# Designing a nanobody against a PsbP-related protein

The target is a PsbP-related protein from Deinococcus.

Target sequence: MPLHATRASVFLACVLLNLSAQAGATPFHDAELGFSFQPPSGWKKRAVAGARVAYLAPEQIGGHTPNLNLVVTTSPTPITAQVIREGLAGIRAGIPDMRNYSEKQVRVAGATAYLLSYDGAARGQSLHAEQLVLVKANRVYTLTGGAPSSLGGRYSPIFQKVFRSVRFTK

Starting nanobody, numbered sequentially along the chain: EVQLVESGGGLVQTGDSLRLSCAASGSISGLYLMAWFRQAPGKQRELVARVNLGGRTDYADFAKVRFTISRDTAKQTVYLQMSSLRPEDTAVYYCAVWQGLLRYWGQGTQVTVSS

Predicted starting complex, target first:
Amino acid sequence: MPLHATRASVFLACVLLNLSAQAGATPFHDAELGFSFQPPSGWKKRAVAGARVAYLAPEQIGGHTPNLNLVVTTSPTPITAQVIREGLAGIRAGIPDMRNYSEKQVRVAGATAYLLSYDGAARGQSLHAEQLVLVKANRVYTLTGGAPSSLGGRYSPIFQKVFRSVRFTK
Amino acid sequence: EVQLVESGGGLVQTGDSLRLSCAASGSISGLYLMAWFRQAPGKQRELVARVNLGGRTDYADFAKVRFTISRDTAKQTVYLQMSSLRPEDTAVYYCAVWQGLLRYWGQGTQVTVSS
């Protein structure tokens, strides 16, 4: 089964693996980037191509494993307000059947960030996504939490707790 | 990093067809929107067509009838089939892809349509 080929839905970060739970007491820390966050309690760390790291919930619901992942992208040029606006417009255009989109600029860990929330389609299933998008030092850090749309209320607090735990050490 | 390589441009005559290709390579995970833009001399770069993760396409008005965008997800390649070409289609055609908040551009391929 080509789980990596279904990364066409990668924006919703649907990675299917099962696992022994590692308690969320172990923070994710990337020493090269000076970036850290506290993953959800009981979620299992997994390697996913294209993601810096991914965490999978211990449960699977309707064929979907709720998950959270980090993607880091580096710009060869300064990240201007226009680059950000075009990027956000690209997200809105790029997600199949996007609904219930909301966008809020916030400050997280001393940096400007964007909180996104929306529903979209993947493999015949409606999924809820929440993203924290931070811009620092010509890099964009994107944390994405995903779950079935019917369970967005259950998983939203879990994703939001992770977003509040983000730190830069430098 | 994403590298984009366009090909398929050239000099053609009114009424001809061309197929442009753009292959993405490098760190290509998470490409969720792919597009073609064009820029004629002295004009701003403009969207021609785009295709999202679900295969949905959007076209500029001038392209809706004569151009078809498609993508091959296995090859991470986006195509633009252009037919019934006219002199006003003369431009540099650019591939664009989105990854995260960032949009990456190819170097462009020249399309020149003579009378």
């Amino acid at each position: 089964m080509p789980l990596h080929a279904t990364r066409a839905s990668v924006f919703l970060a649907c990675v299917l693996l099962n696992l022994s739970a590692q308690a969320g007491a172990t923070p994710f820390h990337d020493a090269e980037l000076g970036f850290s966050f506290q993953p959800p309690s009981g979620w299992k760390k997994r390697a996913v191509a294209g993601a810096r790291v991914a965490y999978l919930a211990p449960e699977q619901i309707g064929g979907h494993t709720p998950n959270l992942n980090l993607v880091v992208t580096t710009s060869p040029t300064p990240i201007t307000a226009q680059v950000i606006r075009e990027g956000l417009a690209g997200i809105r255009a790029g997600i199949p059947d996007m609904r219930n989109y909301s966008e809020k600029q916030v400050r997280v860990a001393g940096a400007t960030a964007y909180l996104l929330s929306y529903d979209g389609a993947a493999r015949g299933q409606s999924l809820h996504a929440e993203q924290l998008v931070l811009v620092k030092a010509n890099r964009v850090y994107t944390l994405t939490g995903g779950a079935p749309s019917s369970l967005g209320g259950r998983y939203s607090p879990i994703f939001q707790k992770v977003f509040r735990s983000v730190r830069f050490t430098k | 990093e994403v590298q984009l390589v366009e090909s398929g441009g050239g000099l053609v005559q009114t009424g001809d067809s061309l197929r442009l290709s753009c292959a993405a390579s490098g760190s290509i995970s998470g490409l969720y929107l792919m597009a073609w833009f064009r820029q004629a001399p002295g004009k701003q770069r403009e969207l021609v067509a785009r295709v999202n993760l679900g295969g949905r396409t959007d076209y500029a008005d001038f392209a809706k009838v004569r151009f078809t965008i498609s993508r091959d997800t296995a090859k991470q390649t986006v195509y633009l089939q252009m037919s019934s070409l006219r002199p006003e289609d003369t431009a540099v055609y650019y591939c664009a892809v989105w990854q995260g908040l960032l949009r990456y551009w190819g170097q462009g391929t020249q399309v020149t349509v003579s009378s």

All structures and effects described here are computed predictions, not experimental measurements.

## CDR2 and CDR1

What does R56K do in the binder's CDR2? The edit is predicted to be neutral. Neither arginine nor lysine keeps steady contact with the target, so the starting design remains the parent sequence.

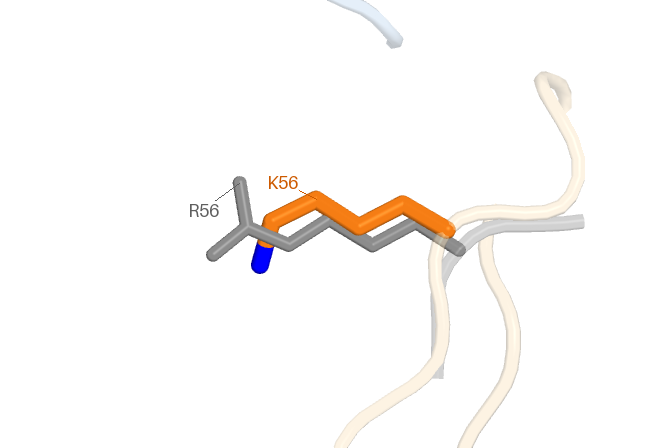
R56K, with no target residue close enough to draw; close-ups show the old side chain in gray, the new in orange and target residues in blue. These views use one predicted model apiece and draw its polar contacts as dashes; a bond that most other predictions lack is treated as absent in the text.

How does S29F fare in CDR1? It is predicted to be beneficial. Serine hydrogen-bonds to the backbone of target A49 and touches G50. Phenylalanine gives up that bond but lies against target V48, G50, A51 and V71, and covering this nonpolar patch probably outweighs the loss. F29 joins the parent sequence.

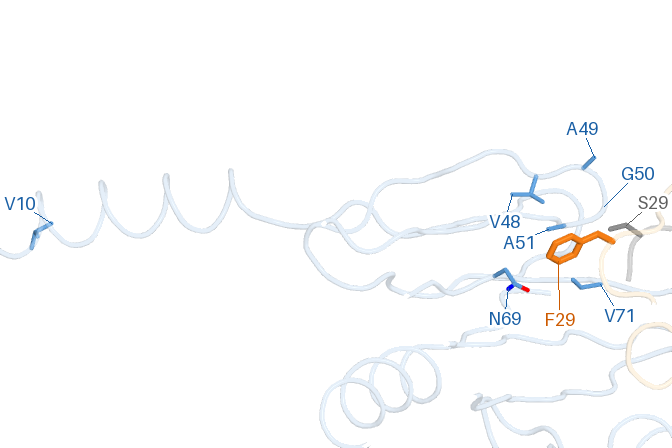
S29F beside target V48, A49, G50, A51, N69 and V71.

## The target's helix and neighboring strands

Can serine replace leucine in CDR3, as L101S? The prediction is deleterious. Leucine nestles between the target's helix (I84, G87, L88) and strands (V133, V140), while serine only grazes this pocket. Binder Y32 and W98 gain hydrogen bonds to target Q131 and the E86 backbone, but Y32 and L33 lose target G90. The new bonds apparently cannot make up for the lost hydrophobic packing.

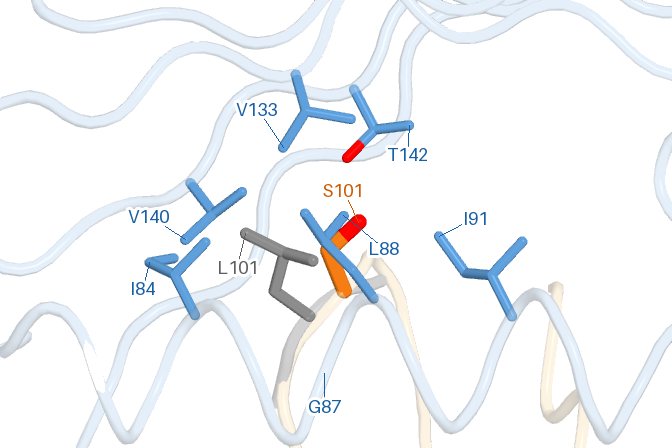
L101S among target I84, G87, L88, I91, V133 and V140.

What happens when S27T, L33H and Y104E come together? The candidate is predicted to be strongly deleterious, and it cannot be placed reliably on the target. In the parent sequence, S27 has no steady contact, L33 rests on the target helix at G90, A93 and G94, and Y104 brushes target T73 and T74. No single edit can be blamed.

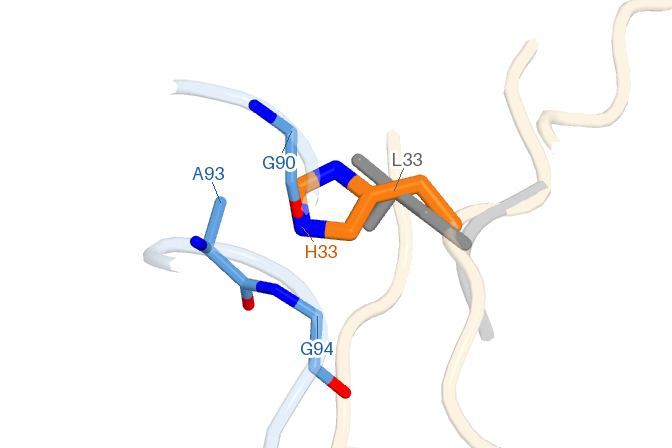
L33H, laid onto the parent sequence's pose, near target G90, A93 and G94.

What about R103L in CDR3? A strongly deleterious effect is predicted. Arginine forms a salt bridge with target E86, whereas leucine finds no lasting partner and the binder shifts position. The charge pair likely helps fix the binder's orientation.

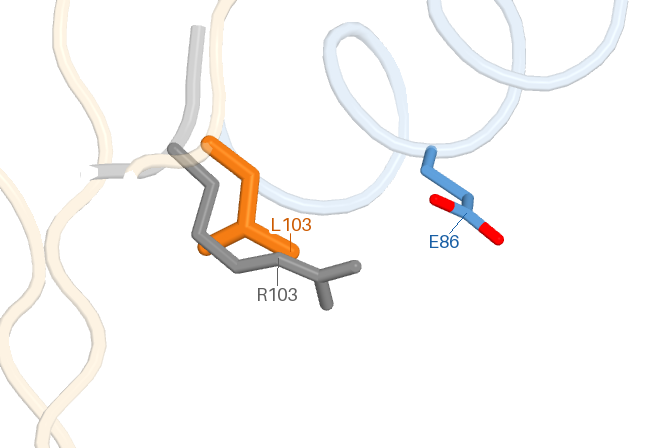
R103L and target E86.

How do N52Q, L53F and L101N work as a set? They are predicted to be highly deleterious, leaving the binding mode uncertain. In the parent sequence, N52 hydrogen-bonds to the backbone of target A93, while L53 makes a backbone hydrogen bond with target G94 and leans on P96. A polar amide suits L101's greasy pocket poorly, but the CDR2 edits could matter just as much.

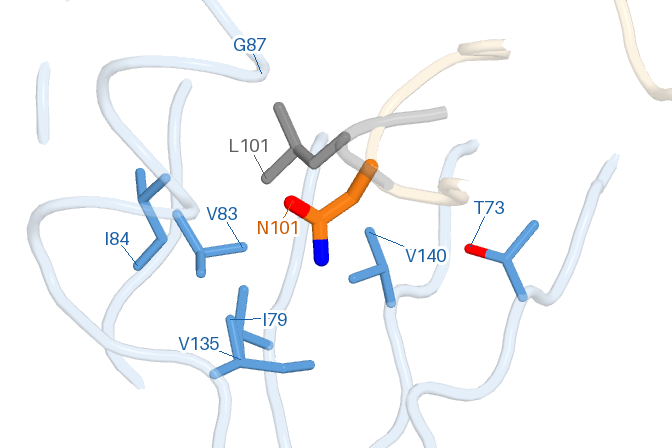
L101N, laid onto the parent sequence's pose, near target I84, G87, V135 and V140.

And the combination of L33I, L101I and R103N? This is predicted to be strongly deleterious too, with no dependable docking arrangement. Isoleucine keeps both leucine sites hydrophobic but branches closer to the backbone, and asparagine lacks the charge to pair with target E86. Losing that bridge might suffice, so the isoleucines cannot be judged separately.

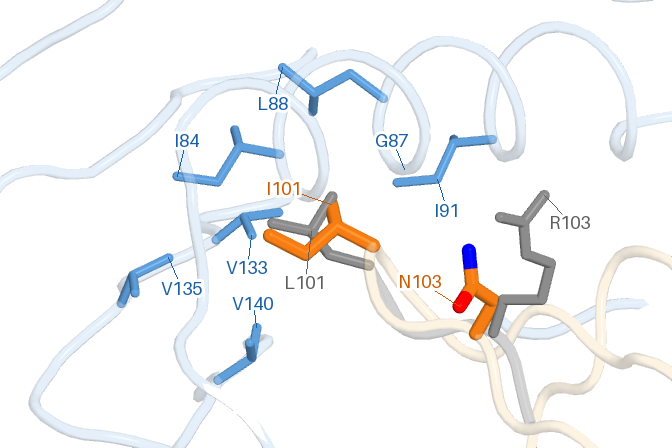
L101I and R103N, with target I84, G87, L88, V133 and V140.

What does L33K do by itself? It is predicted to be severely deleterious, and no trustworthy complex emerges. Leucine covers target G90, A93 and G94, whose minimal side chains leave a flat stretch of helix. That surface presumably offers nothing to offset burying lysine's charge.

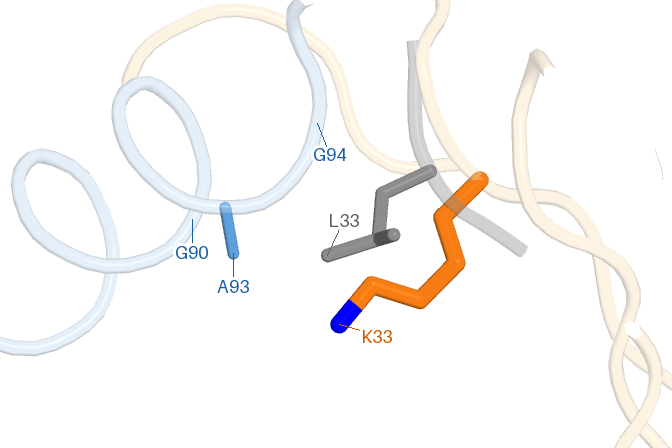
L33K with target G90, A93 and G94.

Does reversing a charge with R103E matter? The edit is predicted to be strongly deleterious, and the binder's placement becomes uncertain. Glutamate removes the salt bridge and would be expected to repel target E86. Together with R103L, this argues for a positive charge here.

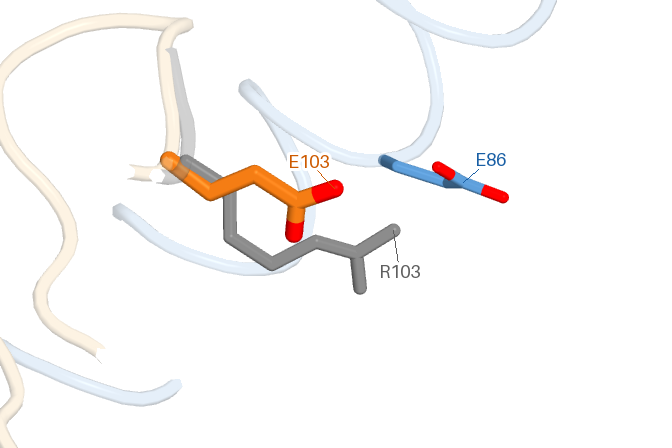
R103E and target E86.

Where do L33Q, W98L and L101M lead? Their joint effect is predicted to be highly deleterious, again without a reliable pose. The edits make L33's helix contact polar, shrink a tryptophan that skims target E86 and G90, and put a more flexible chain in L101's pocket. Their individual shares are unknown.

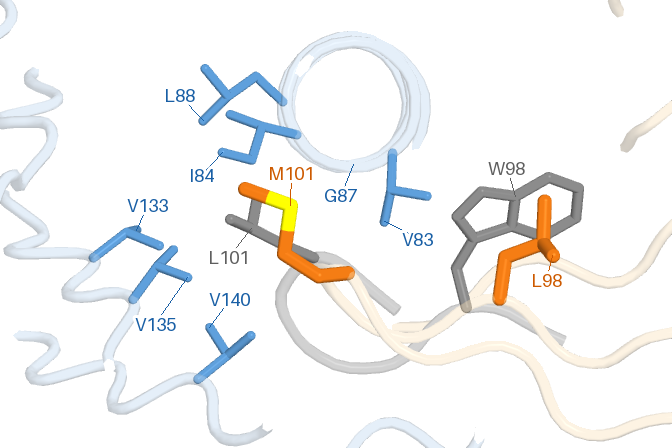
L101M and W98L, with target I84, G87, L88, V133 and V140.

## CDR3 and the CDR2 edge

What comes of adding a side chain in CDR3 with G100L? The edit is predicted to be beneficial. Glycine makes only glancing contact with target G87, I91 and T142, while leucine settles against V71 and T142 on the target's strands. Binder Y32 and L33 lose contact with target G90, but filling the space over the strands seems to be worth more. L100 is carried forward alongside F29.

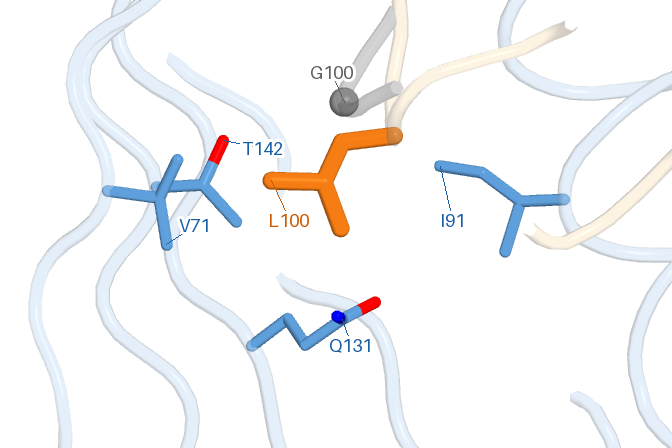
G100L among target V71, I91, Q131 and T142.

How does a candidate with N52S, W98Y and Y104H compare? It is predicted to be strongly deleterious. S52 still touches target G94 and Y98 still touches G90, but hydrogen bonds to the target backbone vanish: binder 52 to A93, 53 to G94, and 104 to T74. Binder Y32 gains contact with target G90 and a bond to the I91 backbone. The losses plausibly dominate, though no edit is isolated.

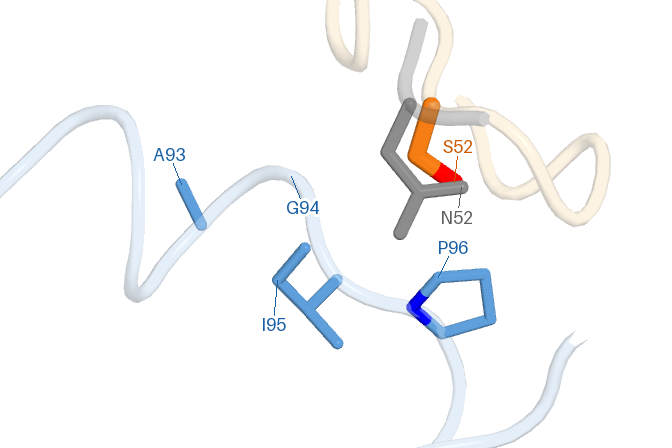
N52S beside target A93, G94, I95 and P96.

What if CDR2 takes an aromatic ring through N52Y? The predicted effect is highly deleterious. Tyrosine touches target A93 and G94 but lacks asparagine's hydrogen bond to the A93 backbone. Binder L33 loses both of those target residues, and Y32 trades target I95 for G90. The ring probably crowds a site better suited to a small hydrogen-bonding group.

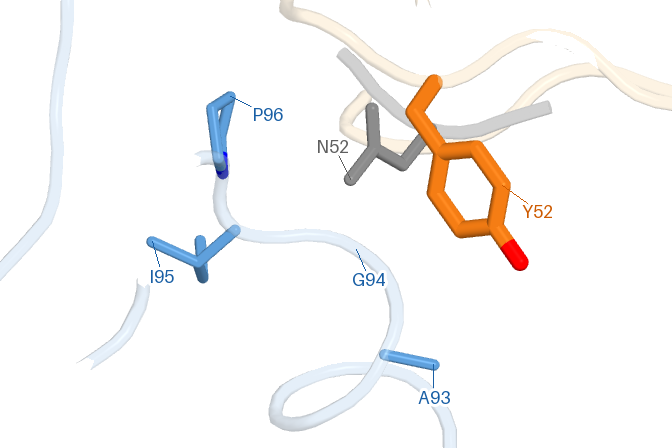
N52Y beside target A93, G94, I95 and P96.

How is Y104P received in CDR3? It is predicted to be strongly deleterious. Tyrosine hydrogen-bonds to the backbone of target T74, whereas proline makes no steady contact. Proline cannot donate a hydrogen bond and also restricts the loop's shape, and either could contribute.

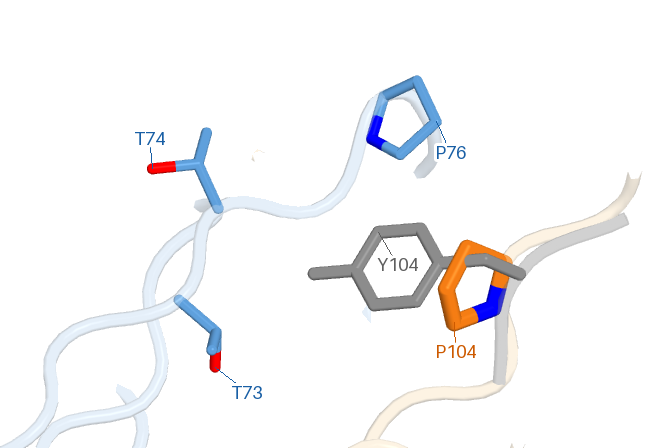
Y104P near target T73, T74 and P76.

What does L101M do alone? It is predicted to be deleterious. Methionine keeps contact with target I84, G87, V133 and V140, and exchanges L88 for I91. Such similar contacts hardly explain the result, though leucine's branched, less flexible side chain may fit the pocket more snugly.

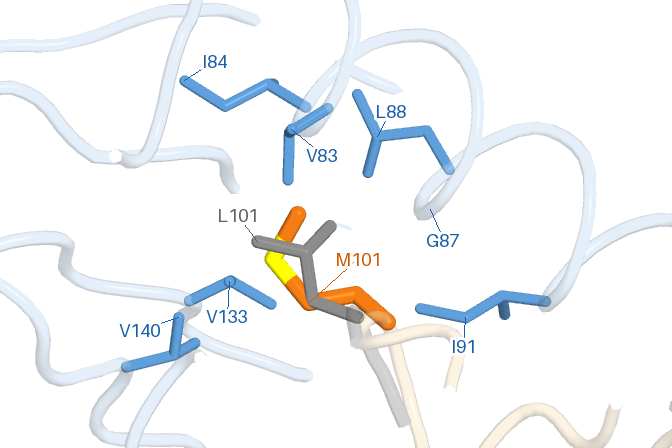
L101M among target I84, G87, L88, I91, V133 and V140.

## Around target G94 and P96

What follows from G54R in CDR2? The edit is predicted to be severely deleterious. Glycine just brushes target P96, while arginine rests against it and forms a salt bridge with target D97. Meanwhile, binder L53 loses its backbone hydrogen bond to target G94. The contacts alone do not account for so large a penalty; the loop may need glycine's backbone freedom.

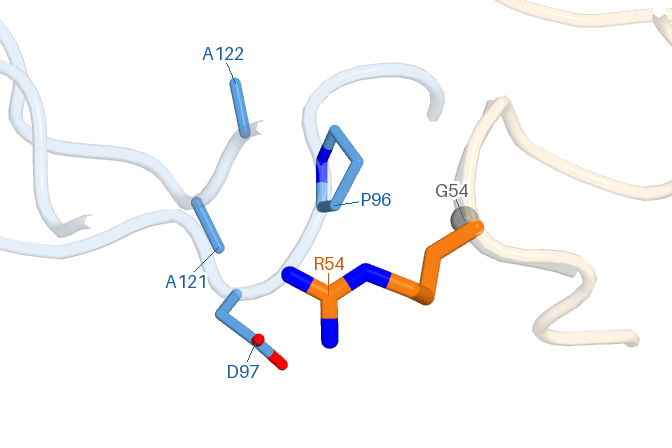
G54R near target P96, D97, A121 and A122.

How do L33R, L53A and G54K fare together? The trio is predicted to be strongly deleterious, and no credible pose is found. It puts a charge where L33 meets target A93 and G94, trims the side chain lying on target P96, and replaces G54. The charge at 33 and the loss of glycine both echo earlier unfavorable edits, but the cause remains unresolved.

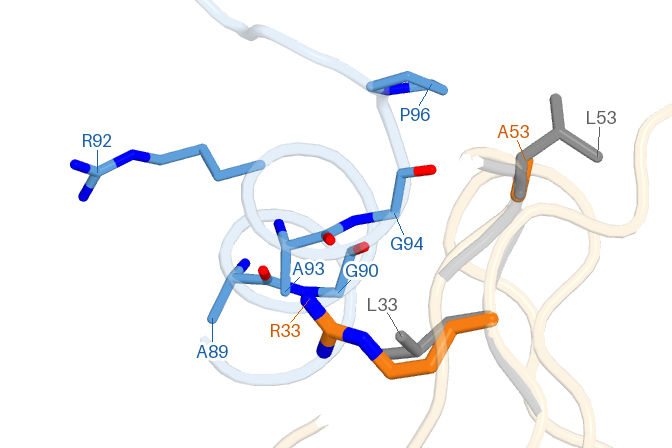
L53A and L33R, laid onto the parent sequence's pose, near target G90, A93, G94 and P96.

What do Y32I, L53I and Q99R do in combination? They are predicted to be beneficial. I32 retains target I91 and G94 but lets go of I95, and I53 stays on target P96 without the backbone bond to G94. R99 keeps glutamine's contact with target T73 and adds a hydrogen bond to the G50 backbone. Elsewhere, binder F29 gains contact with target A51, and L101 loses I84. Arginine's reach may help, but the credit belongs to the set, and all three edits are kept.

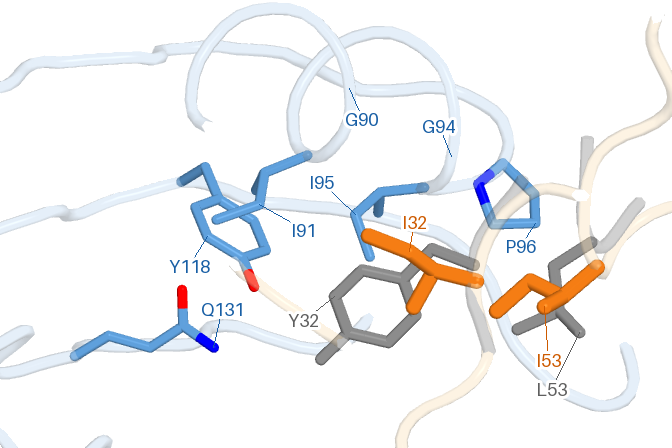
Y32I and L53I, with target G90, I91, G94, I95 and P96.

## The resulting interface

The best design carries S29F, Y32I, L53I, Q99R and G100L. It is predicted to be a large improvement on the start, with a confidently modelled interface.

Final sequence: EVQLVESGGGLVQTGDSLRLSCAASGSIFGLILMAWFRQAPGKQRELVARVNIGGRTDYADFAKVRFTISRDTAKQTVYLQMSSLRPEDTAVYYCAVWRLLLRYWGQGTQVTVSS

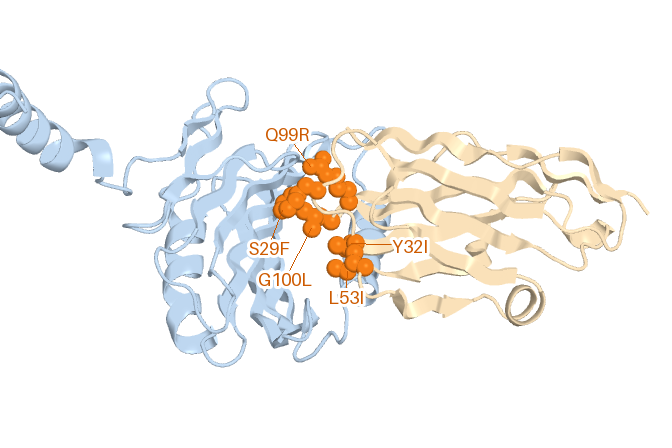
The final complex, with the target pale blue, the binder pale orange and side chains that differ from the start as orange spheres.

The predictions favor hydrophobic coverage of the target's strands and helix. Binder position 29 benefits from an aromatic ring over target V48, G50, A51 and V71, and position 100 from leucine against V71 and T142. At 101, leucine suits the pocket around target G87, L88, V133 and V140 better than serine or methionine, and L33 covers the helix at A93 and G94. Binder W98 and L102 also lie against the target, although neither is tested alone. I32, I53 and R99 are supported only as a group.

Around this core, the predictions favor keeping particular polar contacts: binder R103 with target E86, N52 with the A93 backbone, and Y104 with the T74 backbone. They also favor glycine at binder position 54, even over an arginine that adds a salt bridge. The edits they weigh against most heavily are a positive charge at 33, a bulky ring at 52, proline at 104 and removal of the positive charge at 103.